# Minibinder mutations against a Lachnospiraceae ferric uptake regulator

## Starting design

The starting design is a helical, 68-residue minibinder directed at a Fur family transcriptional regulator (ferric uptake regulator) from Lachnospiraceae.

Target: MQKKYRTKTSKALDEFVESRQGKCFSAARVSKYLKEQDIEVNLTTVYRNLDKLVDEGRLVRFKATNSDTYSYRENDEHTHCDEHFHMQCKKCGRVIHLEDDIMKKIATDLCAKYDFAINYKDSSISGICGECRAEHEKK

Starting binder: SLEELVRIFARFTKEGLGNNEALIRLLKRMKREFSEEEGERFYSRLLDELDKEEREEFFDFAERHLEQ

Predicted complex (target, then binder):
Amino acid sequence: MQKKYRTKTSKALDEFVESRQGKCFSAARVSKYLKEQDIEVNLTTVYRNLDKLVDEGRLVRFKATNSDTYSYRENDEHTHCDEHFHMQCKKCGRVIHLEDDIMKKIATDLCAKYDFAINYKDSSISGICGECRAEHEKK
Amino acid sequence: SLEELVRIFARFTKEGLGNNEALIRLLKRMKREFSEEEGERFYSRLLDELDKEEREEFFDFAERHLEQ
């Protein structure tokens, strides 16, 4: 029973994380999703699975401003670490994952036009996300 | 208070949880009485105090005694 639950929970959790497309989520939201999939687990089991994904480098764990509770998001660095990098907002820290087709096009164009090979492990694009840019314009 | 509970469980996890009956009763009472928000805050704060191996020790203890 315990082993069987963890297999189903782990699979459903993977599906949930993928469905978030890099957006943040809480353990409570994971718990709600699992219940919707007829997988009833206690909060301890949810935290254990999330902790495992953080330790494996698949998730990043952080606390939002004025919150004592953890939020999570997919860590894009481990999805295609030898072929991809990510964008990070310097205002809020949000990580935005580049899609495979966009990454391939960028790598191809850089090689073709500049004779340049990206070092994916040490590279990221720093910028300002749309939400932070909209906040600036309202000033 | 919630921070006192965090400190208690963090300390005993580091020293060895075993089958400490008092901690088991306390954990079960917390499960019954905590709101969703309190539960999330407890776990988030507890994980702040524990390293990887210690977190696994606590998860093993909690899953053994809170099953169902």

Every structure and binding effect described here is a computer prediction, not a measurement.

The binder rests its third and fourth helices against the target. Helix 3 reaches from target Ala28 to the loop around Tyr70, with binder Tyr43 lying against target Leu43, Thr44 and Tyr47. Helix 4 follows the target helix that carries Arg48, Asp51 and Asp55, presenting Phe59 amid several charged side chains.

Each variant is built on and compared with the incumbent, the best design so far, which is initially the starting design. Mutations are always in the binder.

## F59M

F59M is computed to be strongly unfavorable. Binder Phe59 lies against target Tyr47, Arg48 and Asp51, whereas the methionine variant has no reliable bound arrangement. A flexible chain may be a poor substitute for a broad ring here.

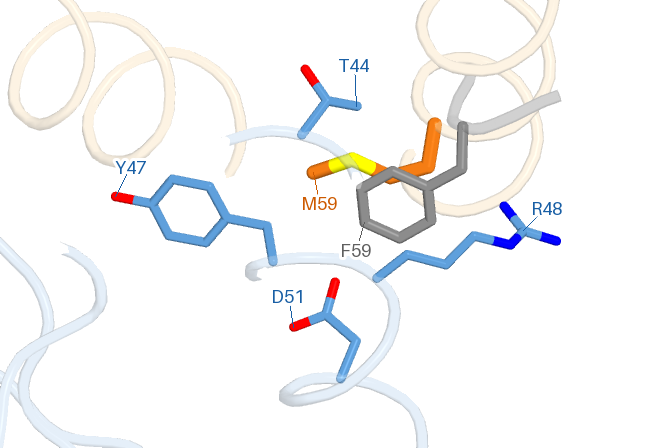
F59M beside target Thr44, Tyr47, Arg48 and Asp51, with the old side chain gray, the new one orange and target residues blue. Dashes in these pictures mark polar contacts in a single prediction; only those that persist from model to model count as bonds in the text.

## R55H

The computed effect of R55H is unfavorable. Binder Arg55 forms salt bridges with target Asp51 and Asp55, while histidine keeps only packing and a hydrogen bond with Asp51. Losing the long, charged side chain apparently outweighs relief from the like charge of target Arg61.

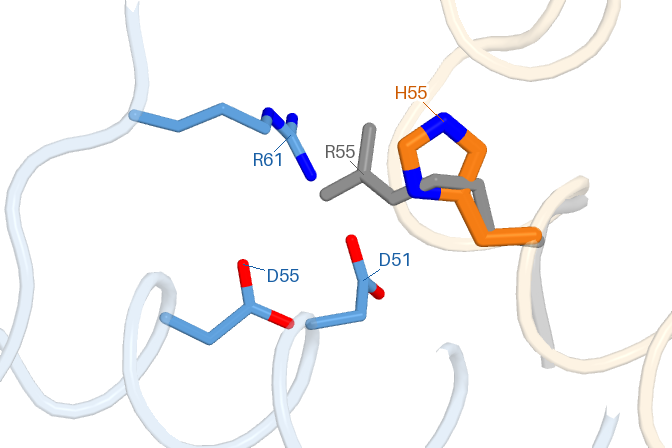
R55H with target Asp51, Asp55 and Arg61.

## K52N

K52N is computed to be unfavorable. Binder Lys52 rests on target Asp55, which the shorter, neutral asparagine hardly reaches, and binder Arg55 stops packing against target Asp51. This acidic patch seems to suit long, basic side chains.

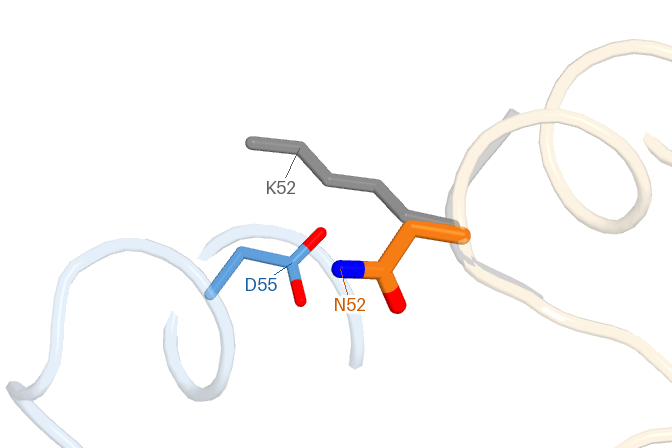
K52N near target Asp55.

## E63W+E67Y

Together, E63W+E67Y are computed to be unfavorable. Binder Glu63 gives up a hydrogen bond to target Thr45 and a salt bridge with Arg48, and tryptophan only grazes them. New packing by binder Tyr67 on target Asn42 and binder Leu47 on target Arg61 apparently cannot compensate.

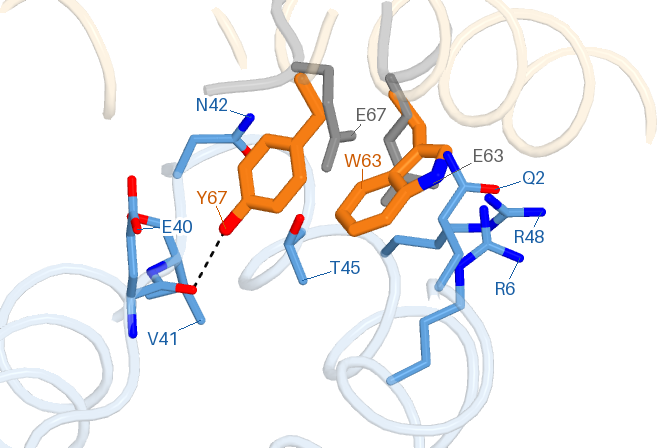
E63W+E67Y with target residues including Asn42, Thr45 and Arg48.

## G39S+F59W

G39S+F59W is computed to be favorable and becomes the incumbent. Binder position 39 only brushes target Leu43 with either residue. Trp59 keeps the packing on target Tyr47 and Arg48, extends it to Thr44 and hydrogen-bonds to Asp51. Elsewhere, binder Lys31 gains a hydrogen bond to target Asn42, and binder Tyr43 loses one to target Thr44. The larger ring with its NH donor is a plausible contributor, though this pair cannot apportion the gain.

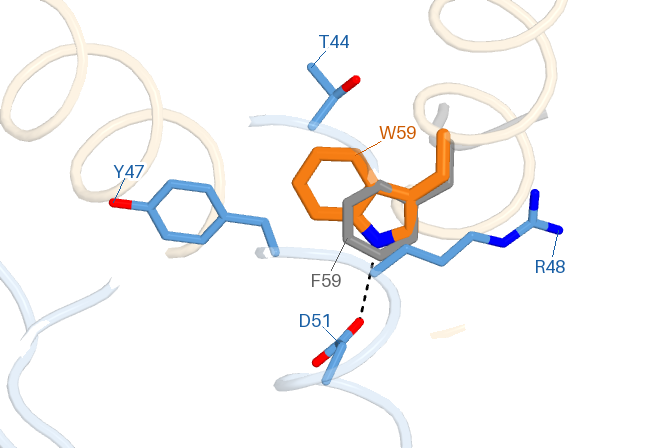
F59W among target Thr44, Tyr47, Arg48 and Asp51.

## R55H+Q68S

For R55H+Q68S, the computed result is unfavorable. Histidine again replaces the salt bridge to target Asp51 with a hydrogen bond, and binder position 68 has no lasting target contact before or after. This agrees with the cost of R55H alone.

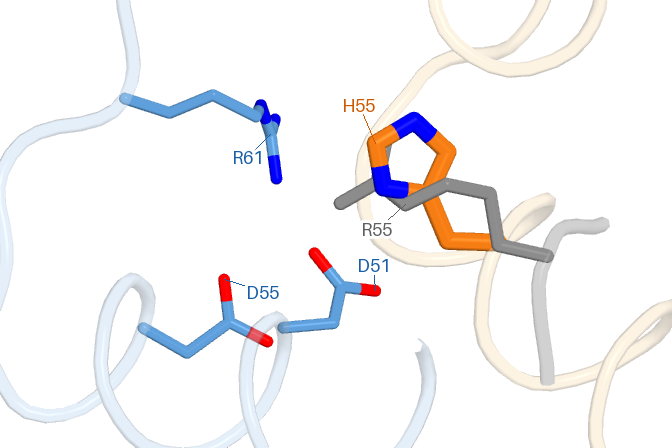
R55H near target Asp51, Asp55 and Arg61.

## R55H+W59S

R55H+W59S is computed to be highly unfavorable. Binder His55 scarcely meets target Asp51, and Ser59 retains only glancing contact with target Thr44 and Arg48. Binder Lys31 and Leu66 also lose hydrogen bonds to target Asn42. Removing the ring probably hollows out the interface, compounding the loss of arginine.

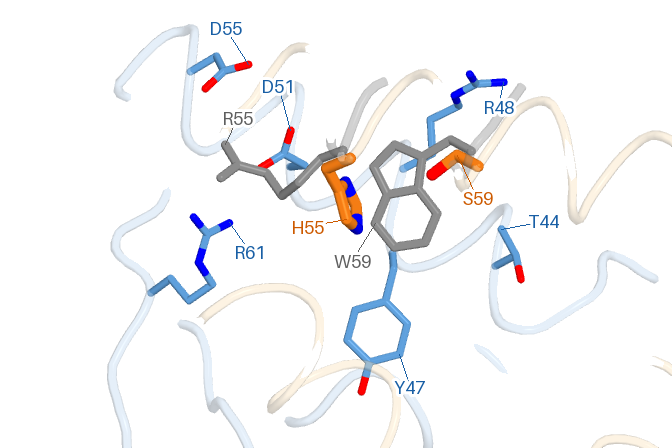
R55H+W59S with target Thr44, Tyr47, Arg48, Asp51, Asp55 and Arg61.

## R41H+F58E

The pair R41H+F58E is computed to be very unfavorable, and no dependable pose emerges. In the incumbent, binder Arg41 forms a salt bridge with target Asp68, while binder Phe58 makes no stable target contact. If Phe58 supports the binder's core, a charge there could disturb the fold, but either mutation may be responsible.

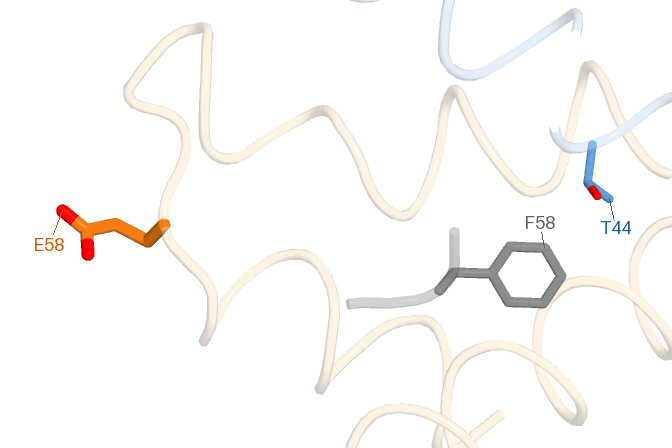
F58E near target Thr44, with the variant overlaid on the earlier design's pose.

## E36L+E63W

E36L+E63W is computed to be unfavorable. Binder Leu36 keeps the contact with target Ala28 and adds Leu43, and binder Glu67 gains hydrogen bonds to target Asn42 and Thr45. Trp63, however, again forfeits the bonds to target Thr45 and Arg48. Both pairs containing E63W suggest that this polar spot prefers an acid.

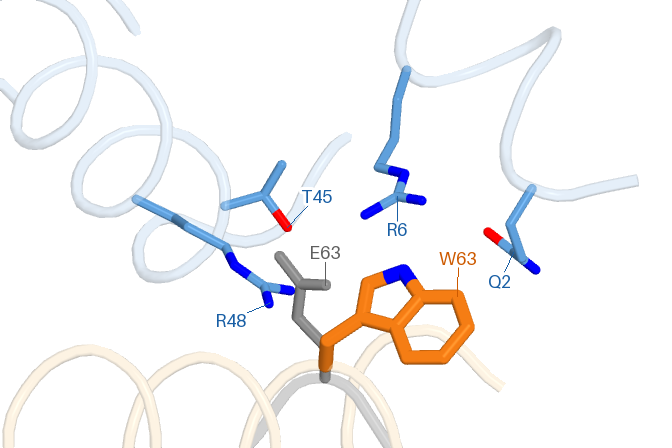
E63W with target Gln2, Arg6, Thr45 and Arg48.

## E40I+E67K

Combining E40I+E67K is computed to be unfavorable. Binder Ile40 packs against target Ala28 and Thr69 but cannot make the glutamate's hydrogen bond to the Ala28 backbone, and binder Glu36 loses its packing there. Binder position 67 stays marginal to target Asn42. The missing hydrogen bond may matter, although the charge reversal could too.

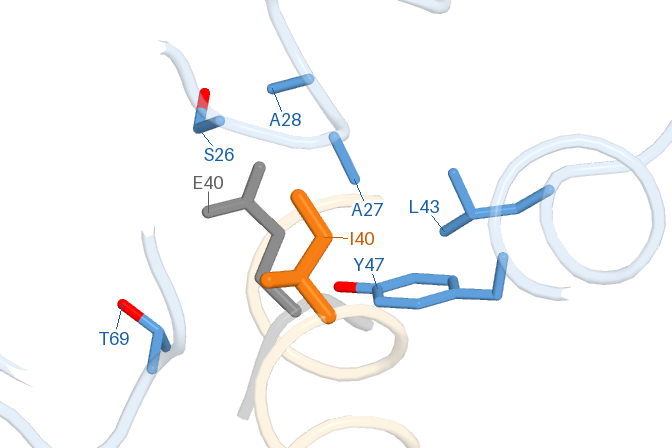
E40I with target residues including Ser26, Ala28 and Thr69.

## E40H+K52R

E40H+K52R is computed to be roughly neutral, so the incumbent stays. Binder His40 trades the bond to the target Ala28 backbone for one to Tyr47, and packs against Ala27, Ala28, Leu43 and Tyr47. Binder Arg52 adds a salt bridge with target Asp55. Lost contacts from binder Lys31 and Glu36 may offset these gains.

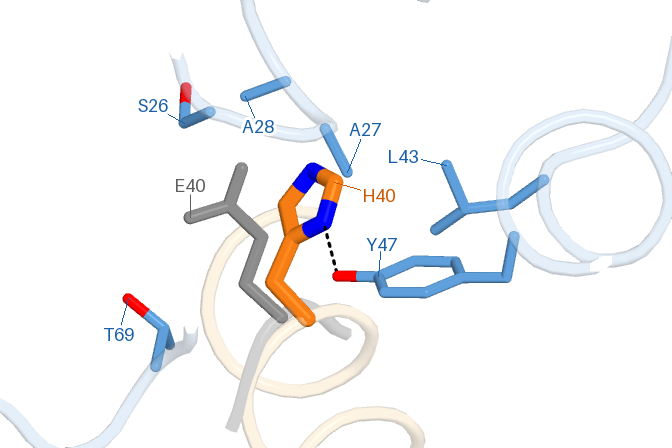
E40H with target Ser26, Ala27, Ala28, Leu43, Tyr47 and Thr69.

## S35T

Essentially no change is computed for S35T, and it is not kept. Neither serine nor threonine in this binder loop holds a contact with the target, consistent with a conservative swap outside the interface.

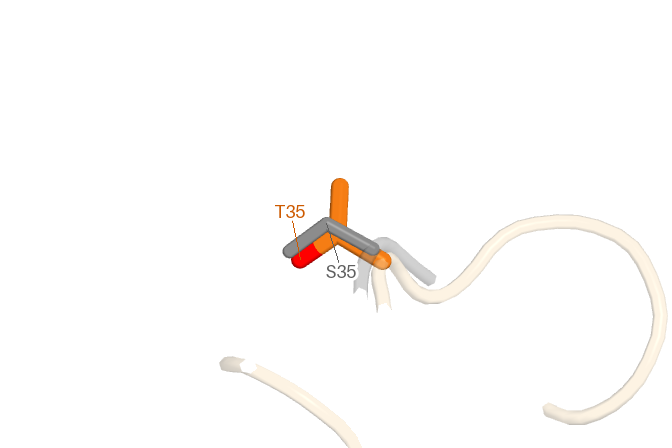
S35T, with no target residue near enough to be drawn.

## A62G+E63D

A62G+E63D is computed to be favorable, making it the new incumbent. Glycine gives up binder Ala62's packing on target Thr44. Binder Asp63 retains the salt bridge with target Arg48 and the hydrogen bond to Thr45, and adds bonds to Thr44 and the Thr45 backbone. The shorter acid may fit these threonines better, perhaps helped by the room glycine leaves, but neither mutation is tested alone.

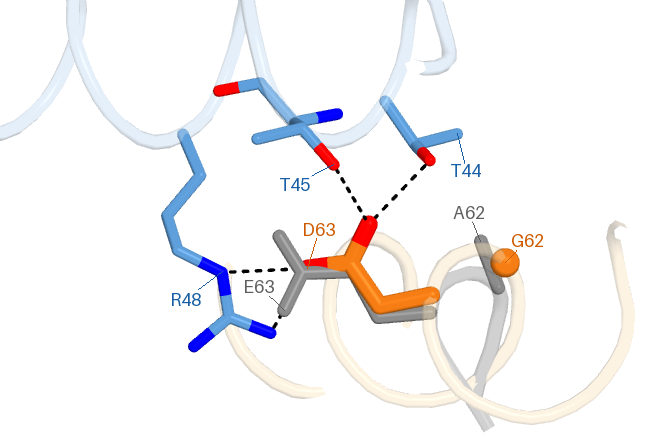
A62G+E63D with target Thr44, Thr45 and Arg48.

## K31Y+W59F

K31Y+W59F is computed to be sharply unfavorable. Binder Tyr31 packs on target Asn42 where lysine made a hydrogen bond. Phe59 covers the same target residues as tryptophan but loses the bond to Asp51. Binder Asp63 and Leu66 shed hydrogen bonds too, suggesting a wider loosening of the polar network.

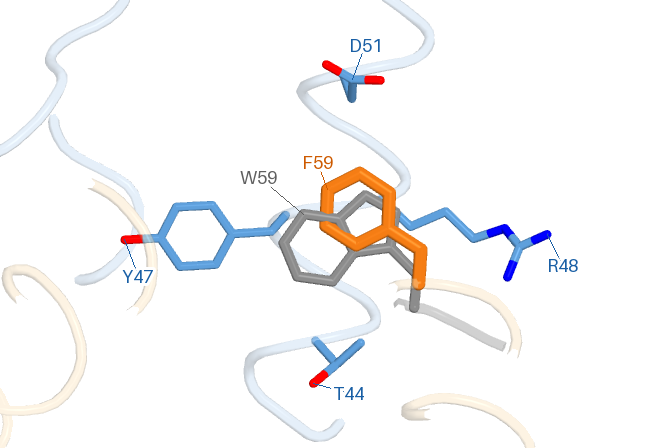
W59F with target Thr44, Tyr47, Arg48 and Asp51.

## W59F

On its own, W59F is computed to be unfavorable. Packing on target Thr44, Tyr47, Arg48 and Asp51 persists, and the residue's backbone bonds to Arg48, but phenylalanine has no ring NH to offer Asp51. Binder Asp63 also loses its bond to the target Thr45 backbone. This isolates a preference for tryptophan and implies that K31Y deepens the preceding variant's loss.

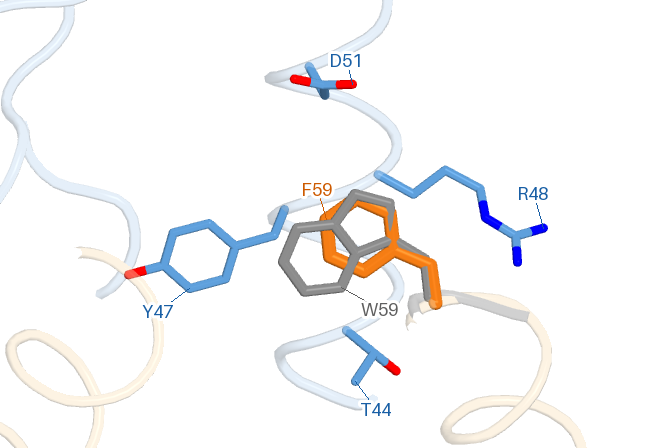
W59F beside target Thr44, Tyr47, Arg48 and Asp51.

## L66S

The computed outcome for L66S is unfavorable. Binder Leu66 packs against target Asn42 and hydrogen-bonds to it through its backbone. Serine also packs and bonds there, so the contacts explain little. Leucine's greater bulk or helix propensity may matter.

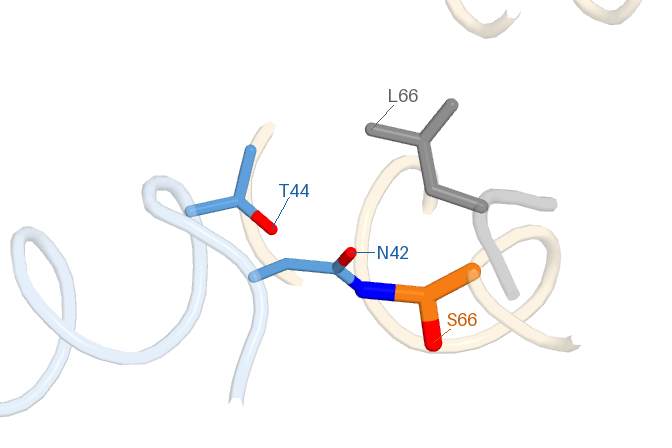
L66S near target Asn42 and Thr44.

## R45G

R45G is computed to be favorable and is carried forward. Binder position 45, in helix 3, has no persistent target contact with either residue. Binder Asp48 gains packing on target Tyr70 and the Trp59 backbone bonds to target Arg48, while binder Arg41 loses its salt bridge with target Asp68. A small repositioning is possible, but the contacts give no clear cause.

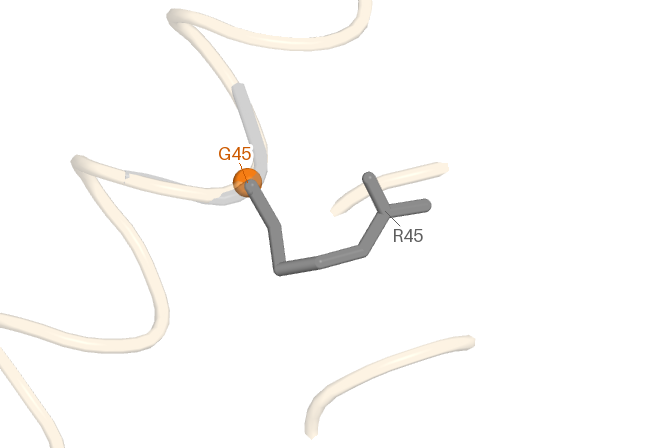
R45G, with no target residue within drawing range.

## W59M+E67S

W59M+E67S is computed to be strongly unfavorable. Binder Met59 still lies against target Tyr47 and Arg48, but loses the packing on Thr44 and Asp51 and the hydrogen bond to Asp51. Binder position 67 only skims target Asn42 either way. As with F59M, methionine appears unable to replace the ring.

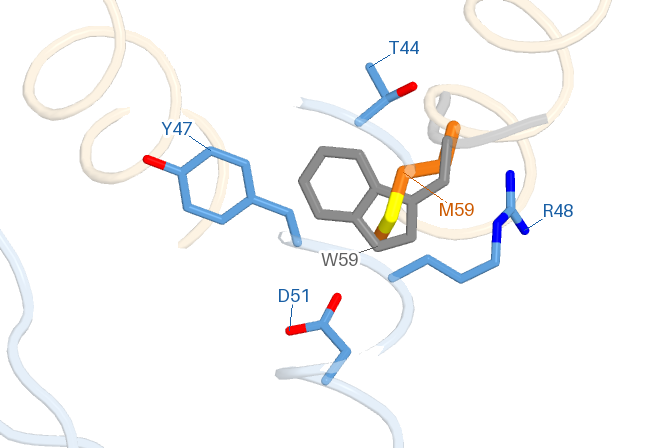
W59M among target Thr44, Tyr47, Arg48 and Asp51.

## Y43R

A large unfavorable effect is computed for Y43R. Binder Tyr43 nestles against target Leu43, Thr44 and Tyr47, and with arginine the complex cannot be modelled with confidence. A flexible, charged side chain probably suits this largely nonpolar patch poorly.

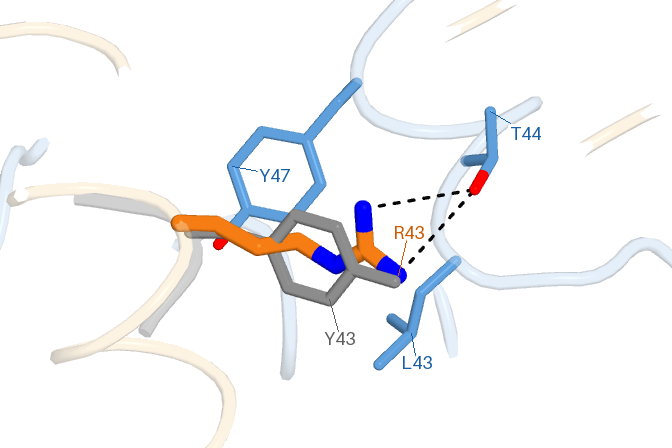
Y43R with target Leu43, Thr44 and Tyr47.

## Final design

The best design overall carries G39S+R45G+F59W+A62G+E63D. Relative to the start, it is computed to be far more favorable, and its interface is predicted with confidence.

Final binder: SLEELVRIFARFTKEGLGNNEALIRLLKRMKREFSEEESERFYSGLLDELDKEEREEFWDFGDRHLEQ

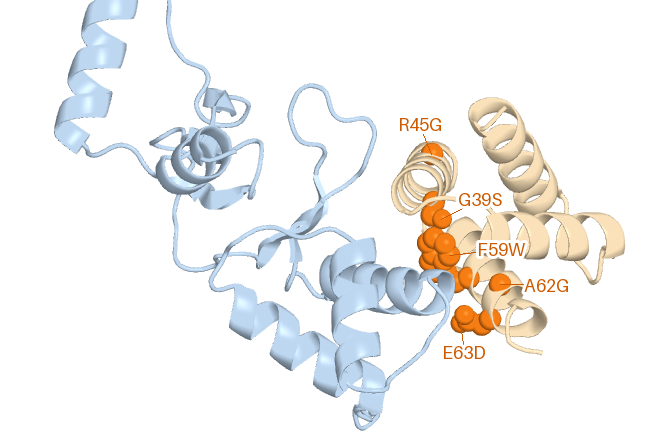
The final complex, with the target pale blue, the binder pale orange and side chains that differ from the start as orange spheres.

## What the predictions favor

The predictions favor two aromatic anchors on the binder: tyrosine at 43 against target Leu43, Thr44 and Tyr47, and tryptophan at 59, spanning target Thr44, Tyr47 and Arg48 while hydrogen-bonding to Asp51.

Around them, the models favor complementary charges. Long, basic side chains at binder positions 52 and 55 face target Asp55 and Asp51. Binder acids at 56, 60 and 63 surround target Arg48, with Asp63, introduced alongside Gly62, also engaging the target's threonines. Leucine at binder position 66, and probably lysine at 31, suit target Asn42, while a hydrogen-bonding side chain seems useful at binder position 40. Binder Ser44, Leu47 and Asp48 hold the region around target Tyr70, though no variant tests them.

The predictions argue against smaller or nonaromatic residues at binder position 59, arginine at 43, short neutral replacements at 52 or 55, and tryptophan in place of the acid at 63. Extra contacts do not guarantee a computed gain, especially when existing hydrogen bonds or salt bridges are given up.